# Designing a minibinder for a bacterial SCP2 domain

A methionine on a helix of the target, a bacterial SCP2 domain-containing protein, offers a binder two things: a flexible, nonpolar side chain and a backbone available for hydrogen bonding. The starting binder is a helical minibinder of 76 residues. All structures and binding outcomes here are computed, and none is measured in an experiment.

Target sequence: MATGKSPDQLRKEVEEAAKAGDRKKVFELGKDADPEEVYTIILPTAANASAETQQKIQGMNAVVKFVIEGAGTYYLKISNGKVEGGKGEPPSPPNATITQSLDTFRKIQARQLDPQMAFMQGLLKISGDMGVIMRLAQLMR

Starting binder: GKRKEEVKDLALKVMKKFPGNNNLRDFLYALYKEALEAYENGDEEEAEEYLEWMEEFLKPAEEEEKKKKKKKKKKQ

A model of the two together, with the target as the first chain:
């Protein structure tokens, strides 16, 4: 089951937590979220509300596609100091694509699986520009 | 310096343990290139941050190798 929150409620709560720098609250809001909530609401909202993140993404231009086997395809677009997220194919060809199972997604969201360990185990498959993936991973640290 | 050579050696060691993991190789290479570029630009602090990230990323593989050596000694 998803968060049980409407999109507007989830967005507002994530925005408030991110503005306050409350990383624990952002995690709690997202630990049970489905991929659509994560990519279209939580990640873009948190990034756009965070002064630290806004500063780090100045000048960054990237489109990353996320394939969640068992759920769907999503994307993040970073441009003009902003993060846009959506469901389906990105608006332009992606610089990189990350593919994972829905089970892997859920374990990482709940911090039951370390993303670096998942990557080393081959549970995260990456194609395209690894430099873009590295910069995205740097933002998520 | 000495630290970038140490991290390079560790990355090579880990890649030998996972020879078919192209994503790992490419990711470590990207981090290493960023560190080298930072050094070329005189940004030693930035370079050290990338190398520290490589080391943090590589620590679980090094820890597992040490566990395997201990396990072999106990069986003998």
């Amino acid at each position: 089951m998803a968060t049980g929150k409407s999109p507007d409620q989830l967005r507002k709560e994530v925005e408030e937590a991110a503005k306050a720098g409350d990383r624990k609250k952002v995690f709690e809001l997202g630990k049970d979220a489905d991929p659509e909530e994560v990519y279209t609401i939580i990640l873009p909202t948190a990034a756009n509300a965070s002064a630290e993140t806004q500063q780090k993404i100045q000048g960054m231009n990237a489109v990353v596609k996320f394939v969640i086997e068992g759920a769907g395809t999503y994307y993040l677009k970073i441009s003009n100091g902003k993060v846009e997220g959506g469901k389906g194919e990105p608006p332009s060809p992606p610089n990189a694509t990350i593919t994972q199972s829905l089970d892997t997604f859920r374990k990482i969201q709940a911090r039951q699986l370390d993303p670096q360990m998942a990557f080393m185990q081959g549970l995260l498959k990456i194609s395209g520009d690894m430099g873009v993936i590295m910069r995205l991973a740097q933002l998520m640290r | 310096g000495k630290r970038k050579e140490e991290v390079k050696d560790l990355a090579l060691k880990v890649m030998k343990k996972f020879p078919g993991n192209n994503n790992l190789r490419d990711f470590l290479y990207a981090l290493y290139k960023e560190a080298l570029e930072a050094y070329e630009n005189g940004d030693e602090e930035e370079a050290e941050e990338y190398l520290e990230w490589m080391e943090e990323f590589l620590k679980p593989a090094e820890e597992e190798e040490k566990k395997k050596k201990k396990k072999k000694k106990k069986k003998q």

That methionine is M120. With the target's F119, M130 and M134, it forms a nonpolar surface facing the binder's second and third helices. Substitutions are always in the binder, and each design is built on and compared with the running best, initially the starting binder.

## Design 1

What happens with L24->M, Y50->L, E56->R and A61->S? Binder L24 rests on target M120, which A61 grazes. Y50 brushes target Q138, and E56 forms a salt bridge with target R141.

Prediction: Predicted binding is weaker, so the starting binder stays. The variant cannot be placed reliably on the target. Arginine near R141 may cause repulsion, but its effect cannot be separated from the others.

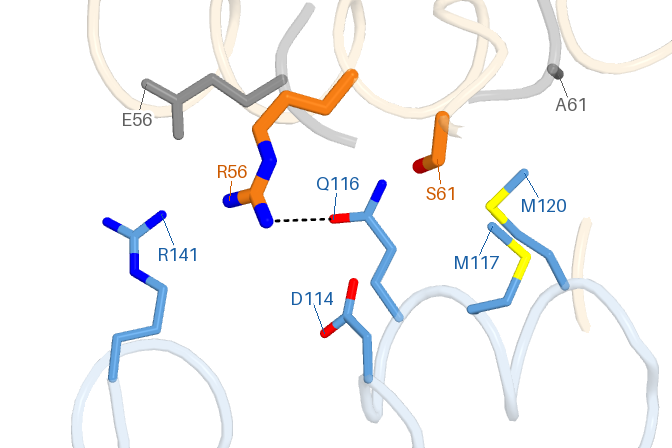
E56->R and A61->S near target M120 and R141, with old side chains gray, new ones orange and target residues blue. The close-ups each come from a single predicted structure, whose polar contacts are dashed; a bond that most other predictions lack is treated as absent in the text.

## Design 2

What do E49->F and P60->F do? Binder E49 has no lasting contact with the target, and P60 only grazes target M117.

Prediction: The modelled interaction gets stronger, and both substitutions carry forward. In a shifted pose, F49 lies against target M134 and R135, and F60 against D114, Q116, M117 and M120. Binder N23 loses its hydrogen bond to the backbone of target I126. The rings probably bury enough surface to compensate, though their separate shares are unknown.

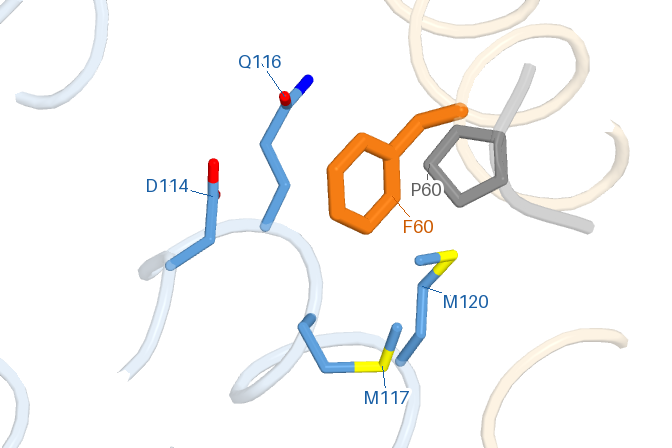
P60->F beside target D114, Q116, M117 and M120.

## Design 3

How does the binder fare with L24->N and F27->Y? L24 contacts target M120, while F27 sits against target F119, M130 and M134.

Prediction: Predicted binding is essentially unchanged, and neither substitution is kept. The binder moves, N24 finds no stable partner, and Y27 retains only M130. New contacts, including binder A30 with target M134, may offset the losses.

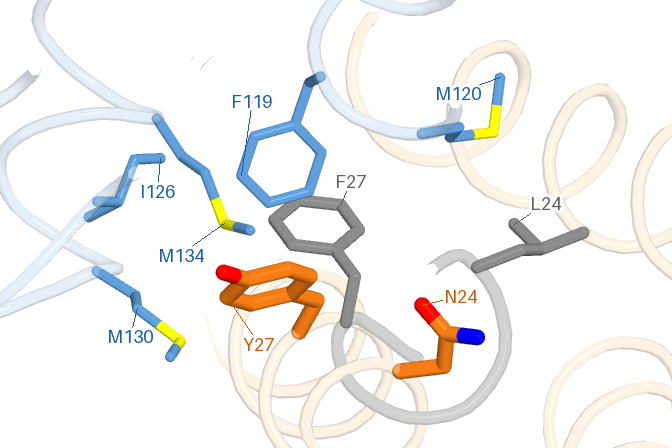
F27->Y and L24->N near target F119, M120, M130 and M134.

## Design 4

What follows from E46->F and F57->Y? Binder E46 just reaches target R135, and F57 nestles against target Q116, F119 and M120.

Prediction: This design is predicted to bind much worse and is dropped. No dependable pose emerges. Tyrosine's hydroxyl may be hard to accommodate beside F119 and M120, although F46 could also be responsible.

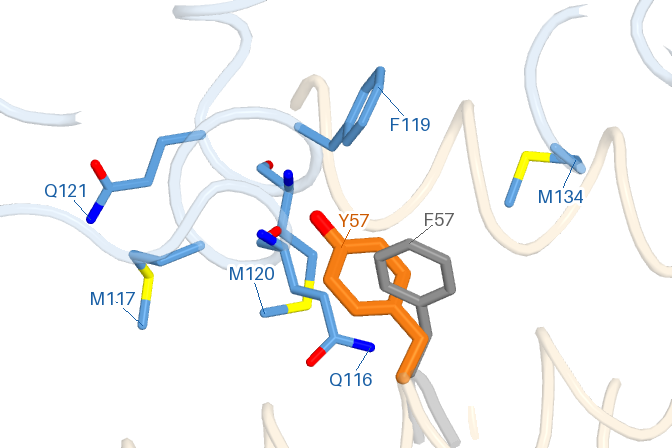
F57->Y overlaid on the earlier pose, near target Q116, F119 and M120.

## Design 5

What does L31->V do alone? Binder L31 leans on target M130 and M134.

Prediction: Predicted binding is greatly reduced, so leucine stays. The calculation finds no convincing placement. Valine is shorter and branches next to the backbone, so it may both fall short of the methionines and suit the helix less well.

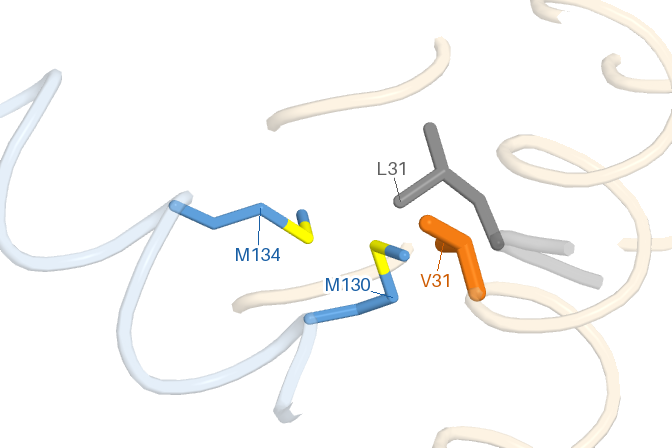
L31->V beside target M130 and M134.

## Design 6

What about F49->E, Y50->Q, W53->D and F57->W? On the target, F49 contacts M134 and R135, and Y50 contacts M130 and G131. W53 spans M134, A137, Q138 and R141, while F57 meets Q116, F119 and M120.

Prediction: The calculation strongly disfavors the combination, which is discarded. No reliable pose is found. Replacing three aromatic side chains with polar ones probably removes much of the binder's nonpolar face, and the larger W57 may fit poorly too.

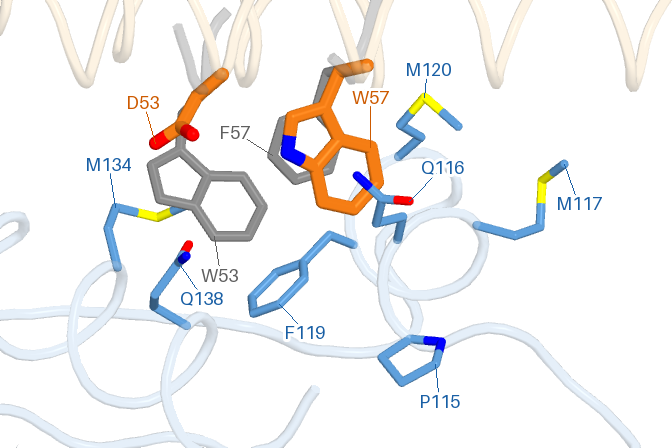
F57->W and W53->D overlaid on the earlier pose, near target Q116, F119, M120 and M134.

## Design 7

How does A61->S play out by itself? In the running best, A61 sits against target M120.

Prediction: Predicted binding is much weaker, and alanine is retained. S61 makes only glancing contact with M120. A hydroxyl likely suits the methionine less than a methyl group does, and serine is a poorer helix former, but the small contact change hardly explains so large an effect.

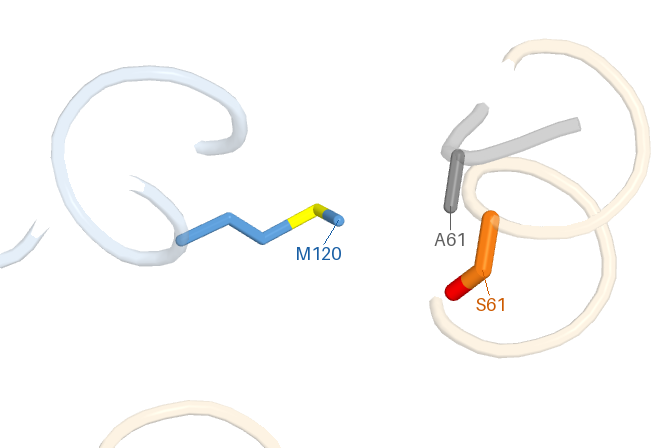
A61->S beside target M120.

## Design 8

What comes of W53->Q, E56->T, A61->V and Q76->N? W53 covers target M134, A137, Q138 and R141. E56 pairs with target R141, A61 touches target M120, and Q76 has no regular partner.

Prediction: The modelled interaction gets far weaker, leaving the running best in place. The binder repositions, with Q53 hydrogen bonding to target Q116 and T56 resting on the same residue. Neither V61 nor N76 holds a contact. Lost nonpolar packing at positions 53 and 61 is a plausible cause.

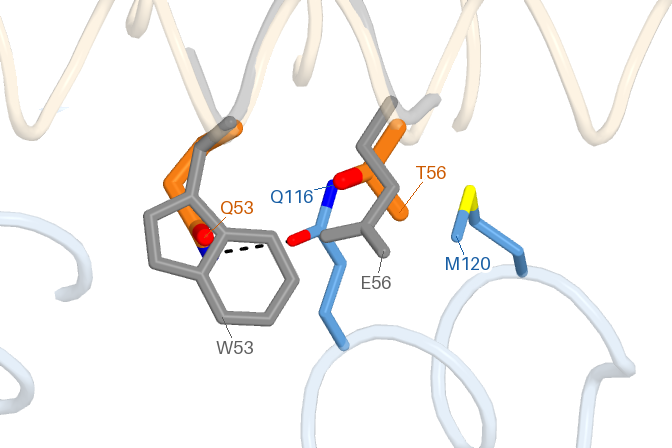
W53->Q and E56->T near target Q116 and M120, with the old binder overlaid on the new pose.

## Design 9

What is the effect of W53->M? The binder's tryptophan lies across target M134, A137, Q138 and R141.

Prediction: The variant is predicted to bind far worse, so W53 remains. There is no trustworthy pose to inspect. Since methionine is also nonpolar, this position seems to need the breadth or rigidity of the indole ring.

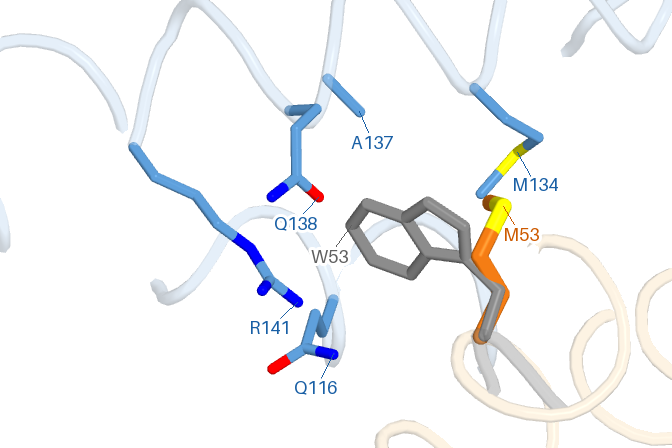
W53->M overlaid on the earlier pose, near target M134, A137, Q138 and R141.

## Design 10

How do N23->R, F27->M, E46->A and E56->D act together? N23 grazes target G122, and F27 contacts target F119, M130 and M134. E46 brushes target R135, and E56 has its salt bridge with target R141.

Prediction: Predicted binding is improved, and all four substitutions join the running best. The pose changes, and R23 hydrogen bonds to the backbone of target F119. M27 lies on target F119 and M130, A46 meets target Q138, and D56 gives up the salt bridge, only skimming target M120. Binder F49 now lies against target A137, Q138 and R141. The gain may come from this overall reseating, and no single substitution can be credited.

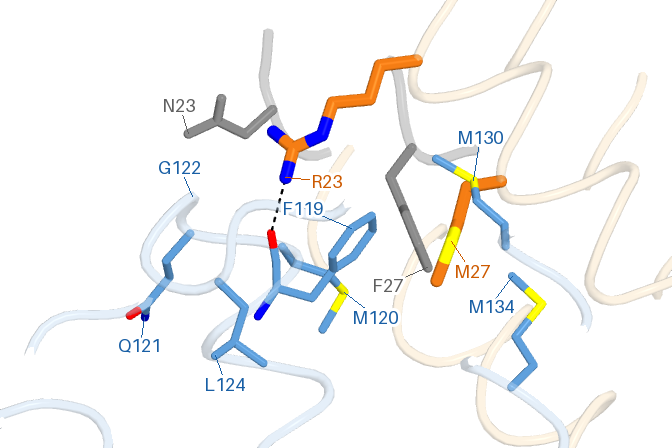
F27->M and N23->R near target F119, G122, M130 and M134.

## Design 11

What happens with R23->T? Binder R23 hydrogen bonds to the backbone of target F119.

Prediction: Predicted binding stays about level, and R23 is kept. T23 loses the bond and lightly touches target M130. That bond therefore seems to contribute little by itself, perhaps because water can replace it.

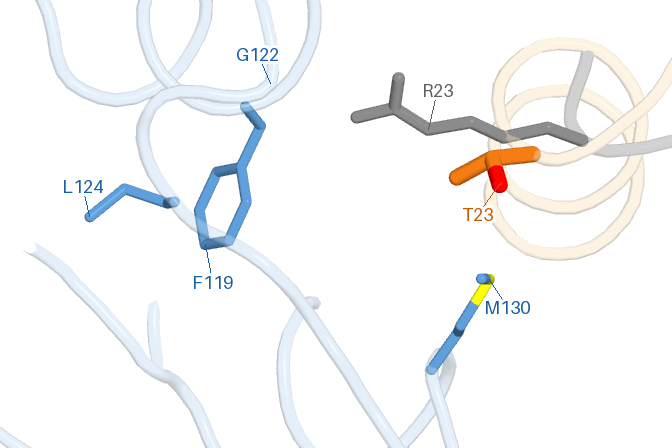
R23->T near target F119 and M130.

## Design 12

What do E34->G and Y50->G bring? Binder E34 lies against target G131 and R135, and Y50 against target M134 and Q138.

Prediction: The pair is heavily disfavored by the calculation and is set aside. In an altered pose, G34 only skims target M130, G131 and M134, and G50 scarcely reaches M134. Glycine removes side-chain packing and tends to destabilize helices, and either effect could matter here.

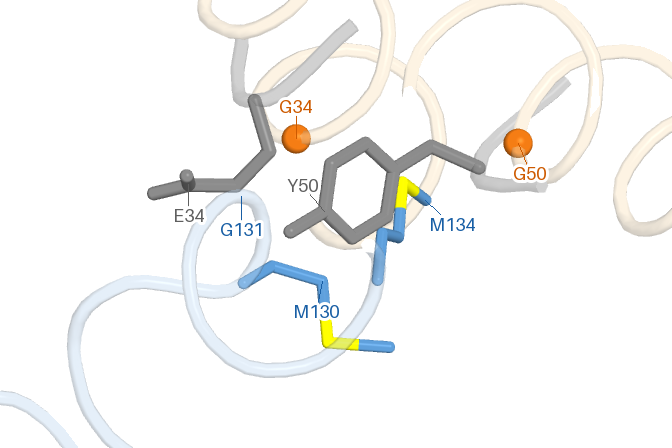
E34->G and Y50->G near target M130, G131 and M134, with the old binder overlaid on the new pose.

## Design 13

How does A46->L fare? Binder A46 rests against target Q138.

Prediction: Predicted binding is sharply reduced, so A46 stays. L46 contacts both R135 and Q138 on the target. However, binder D43 loses a salt bridge with target K56, and binder E45 switches from target R141 to K56. The extra bulk may disturb these neighboring charge pairs, at a cost greater than the added packing.

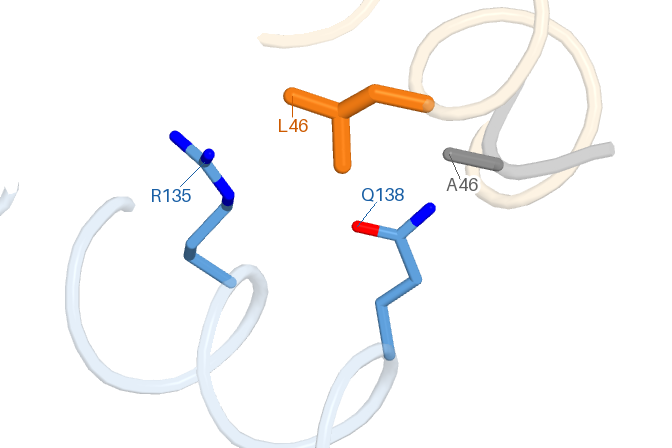
A46->L beside target R135 and Q138.

## Design 14

What results from Y29->K, E37->I, F49->D and W53->Q? Binder Y29 and E37 have no persistent target contacts. F49 lies on target A137, Q138 and R141, and W53 on target Q116, M134 and A137.

Prediction: The modelled interaction gets weaker, and nothing carries forward. D49 touches Q138 and forms a salt bridge with R141, while Q53 hydrogen bonds to Q116. I37 grazes target R135, and K29 remains unengaged. The new polar links apparently do not repay the loss of aromatic packing, though the other substitutions may contribute.

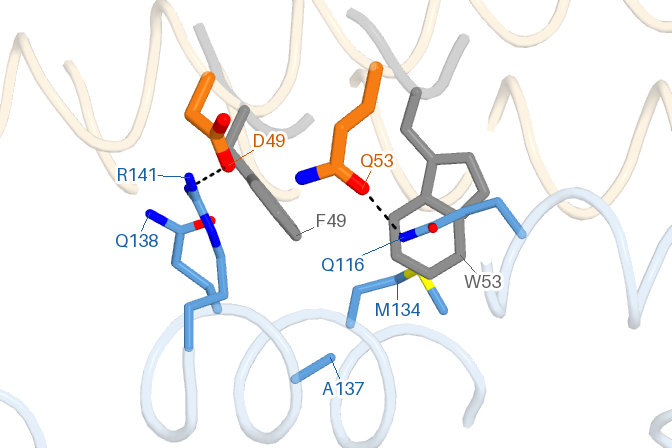
F49->D and W53->Q near target Q116, M134, Q138 and R141.

## Design 15

What about A30->E with A46->P? Binder A30 touches target M134, and A46 touches target Q138.

Prediction: Much weaker binding is predicted, and both alanines stay. E30 contacts target M130 but comes near the like-charged target D129, while P46 still meets Q138. Charge repulsion and proline's disruption of the helical backbone are both plausible causes.

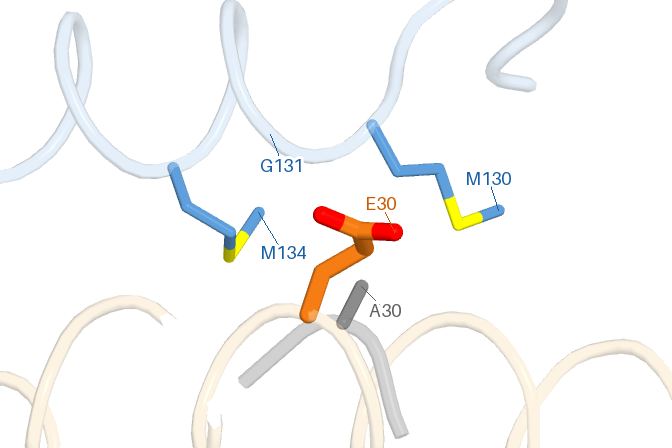
A30->E near target M130, G131 and M134.

## Design 16

What changes with A30->M and E34->L? Binder A30 sits on target M134, and E34 on target G131 and R135.

Prediction: The calculation shows no clear preference, so the running best stands. M30 spreads over target M130, G131 and M134, and L34 contacts M134 and R135. Meanwhile, binder W53 loses target A137, and binder F60 loses target Q121. Gains and losses may roughly cancel.

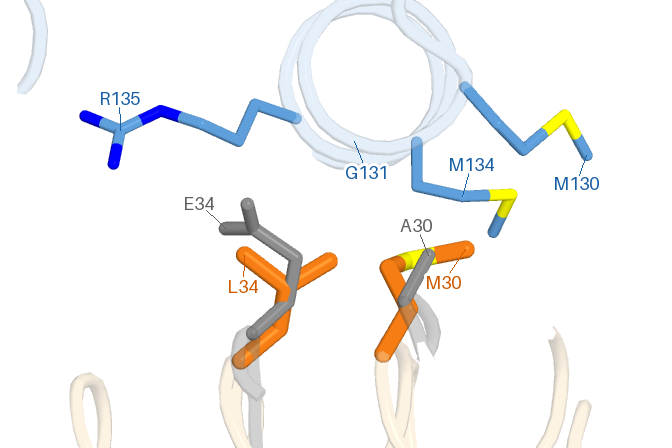
E34->L and A30->M near target M130, G131, M134 and R135.

## Design 17

What does L24->N do alone? In the running best, L24 has no consistent contact with the target.

Prediction: This design is predicted to bind better and becomes the running best. N24 hydrogen bonds to the backbone of target M120, which probably explains the gain. The same substitution finds no partner in design 3, alongside F27->Y, so its value seems to depend on the pose and neighboring residues.

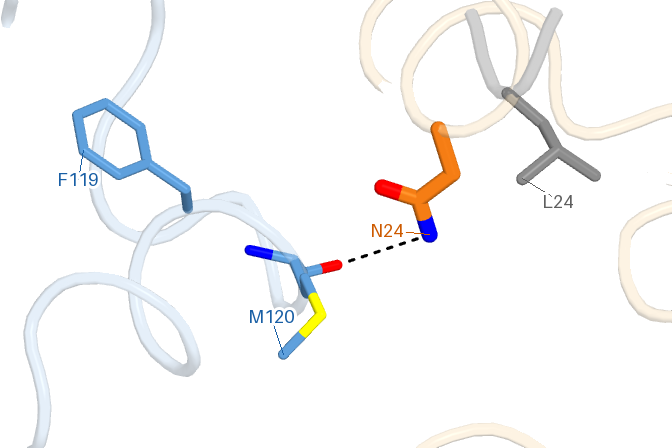
L24->N beside target F119 and M120.

## What does this target want from a binder?

Design 17 is the overall best and is predicted to bind far better than the starting binder. It carries N23->R, L24->N, F27->M, E46->A, E49->F, E56->D and P60->F.

Final binder: GKRKEEVKDLALKVMKKFPGNNRNRDMLYALYKEALEAYENGDEEAAEFYLEWMEDFLKFAEEEEKKKKKKKKKKQ

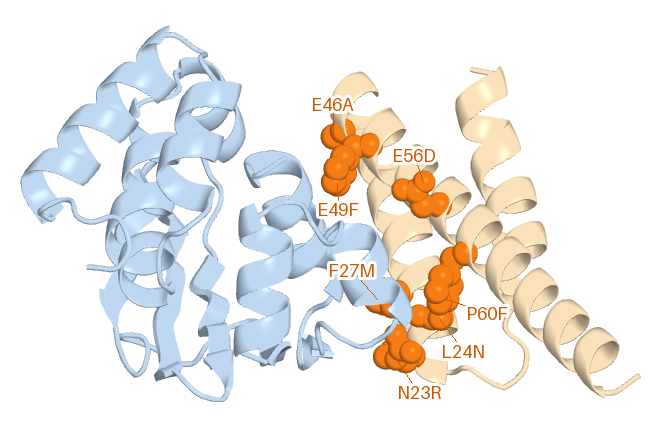
The final complex, with the target pale blue, the binder pale orange and side chains that differ from the start as orange spheres.

The predictions favor an aromatic face on the binder's third helix. F49, Y50 and W53 together cover target M134, A137 and Q138, while F57 and F60 meet target M120. The evidence is clearest for tryptophan at 53. Alanine is favored over leucine at 46 and over serine at 61.

On the second helix, the predictions favor nonpolar side chains against target F119, M130 and M134, supplied by M27, A30 and L31, with leucine much preferred to valine at 31. Polar contacts border this patch. Binder N24 bonds to the backbone of target M120, while the neighboring R23 appears replaceable. In the final model, binder E34 pairs with target R135, and binder E45 with target K56 and R141.

The calculation disfavors designs that trade the aromatic rings for polar groups, even when new hydrogen bonds form. Glycine or proline in the contacting helices, and a negative charge near target D129, also look worth avoiding, although that evidence comes only from combined substitutions.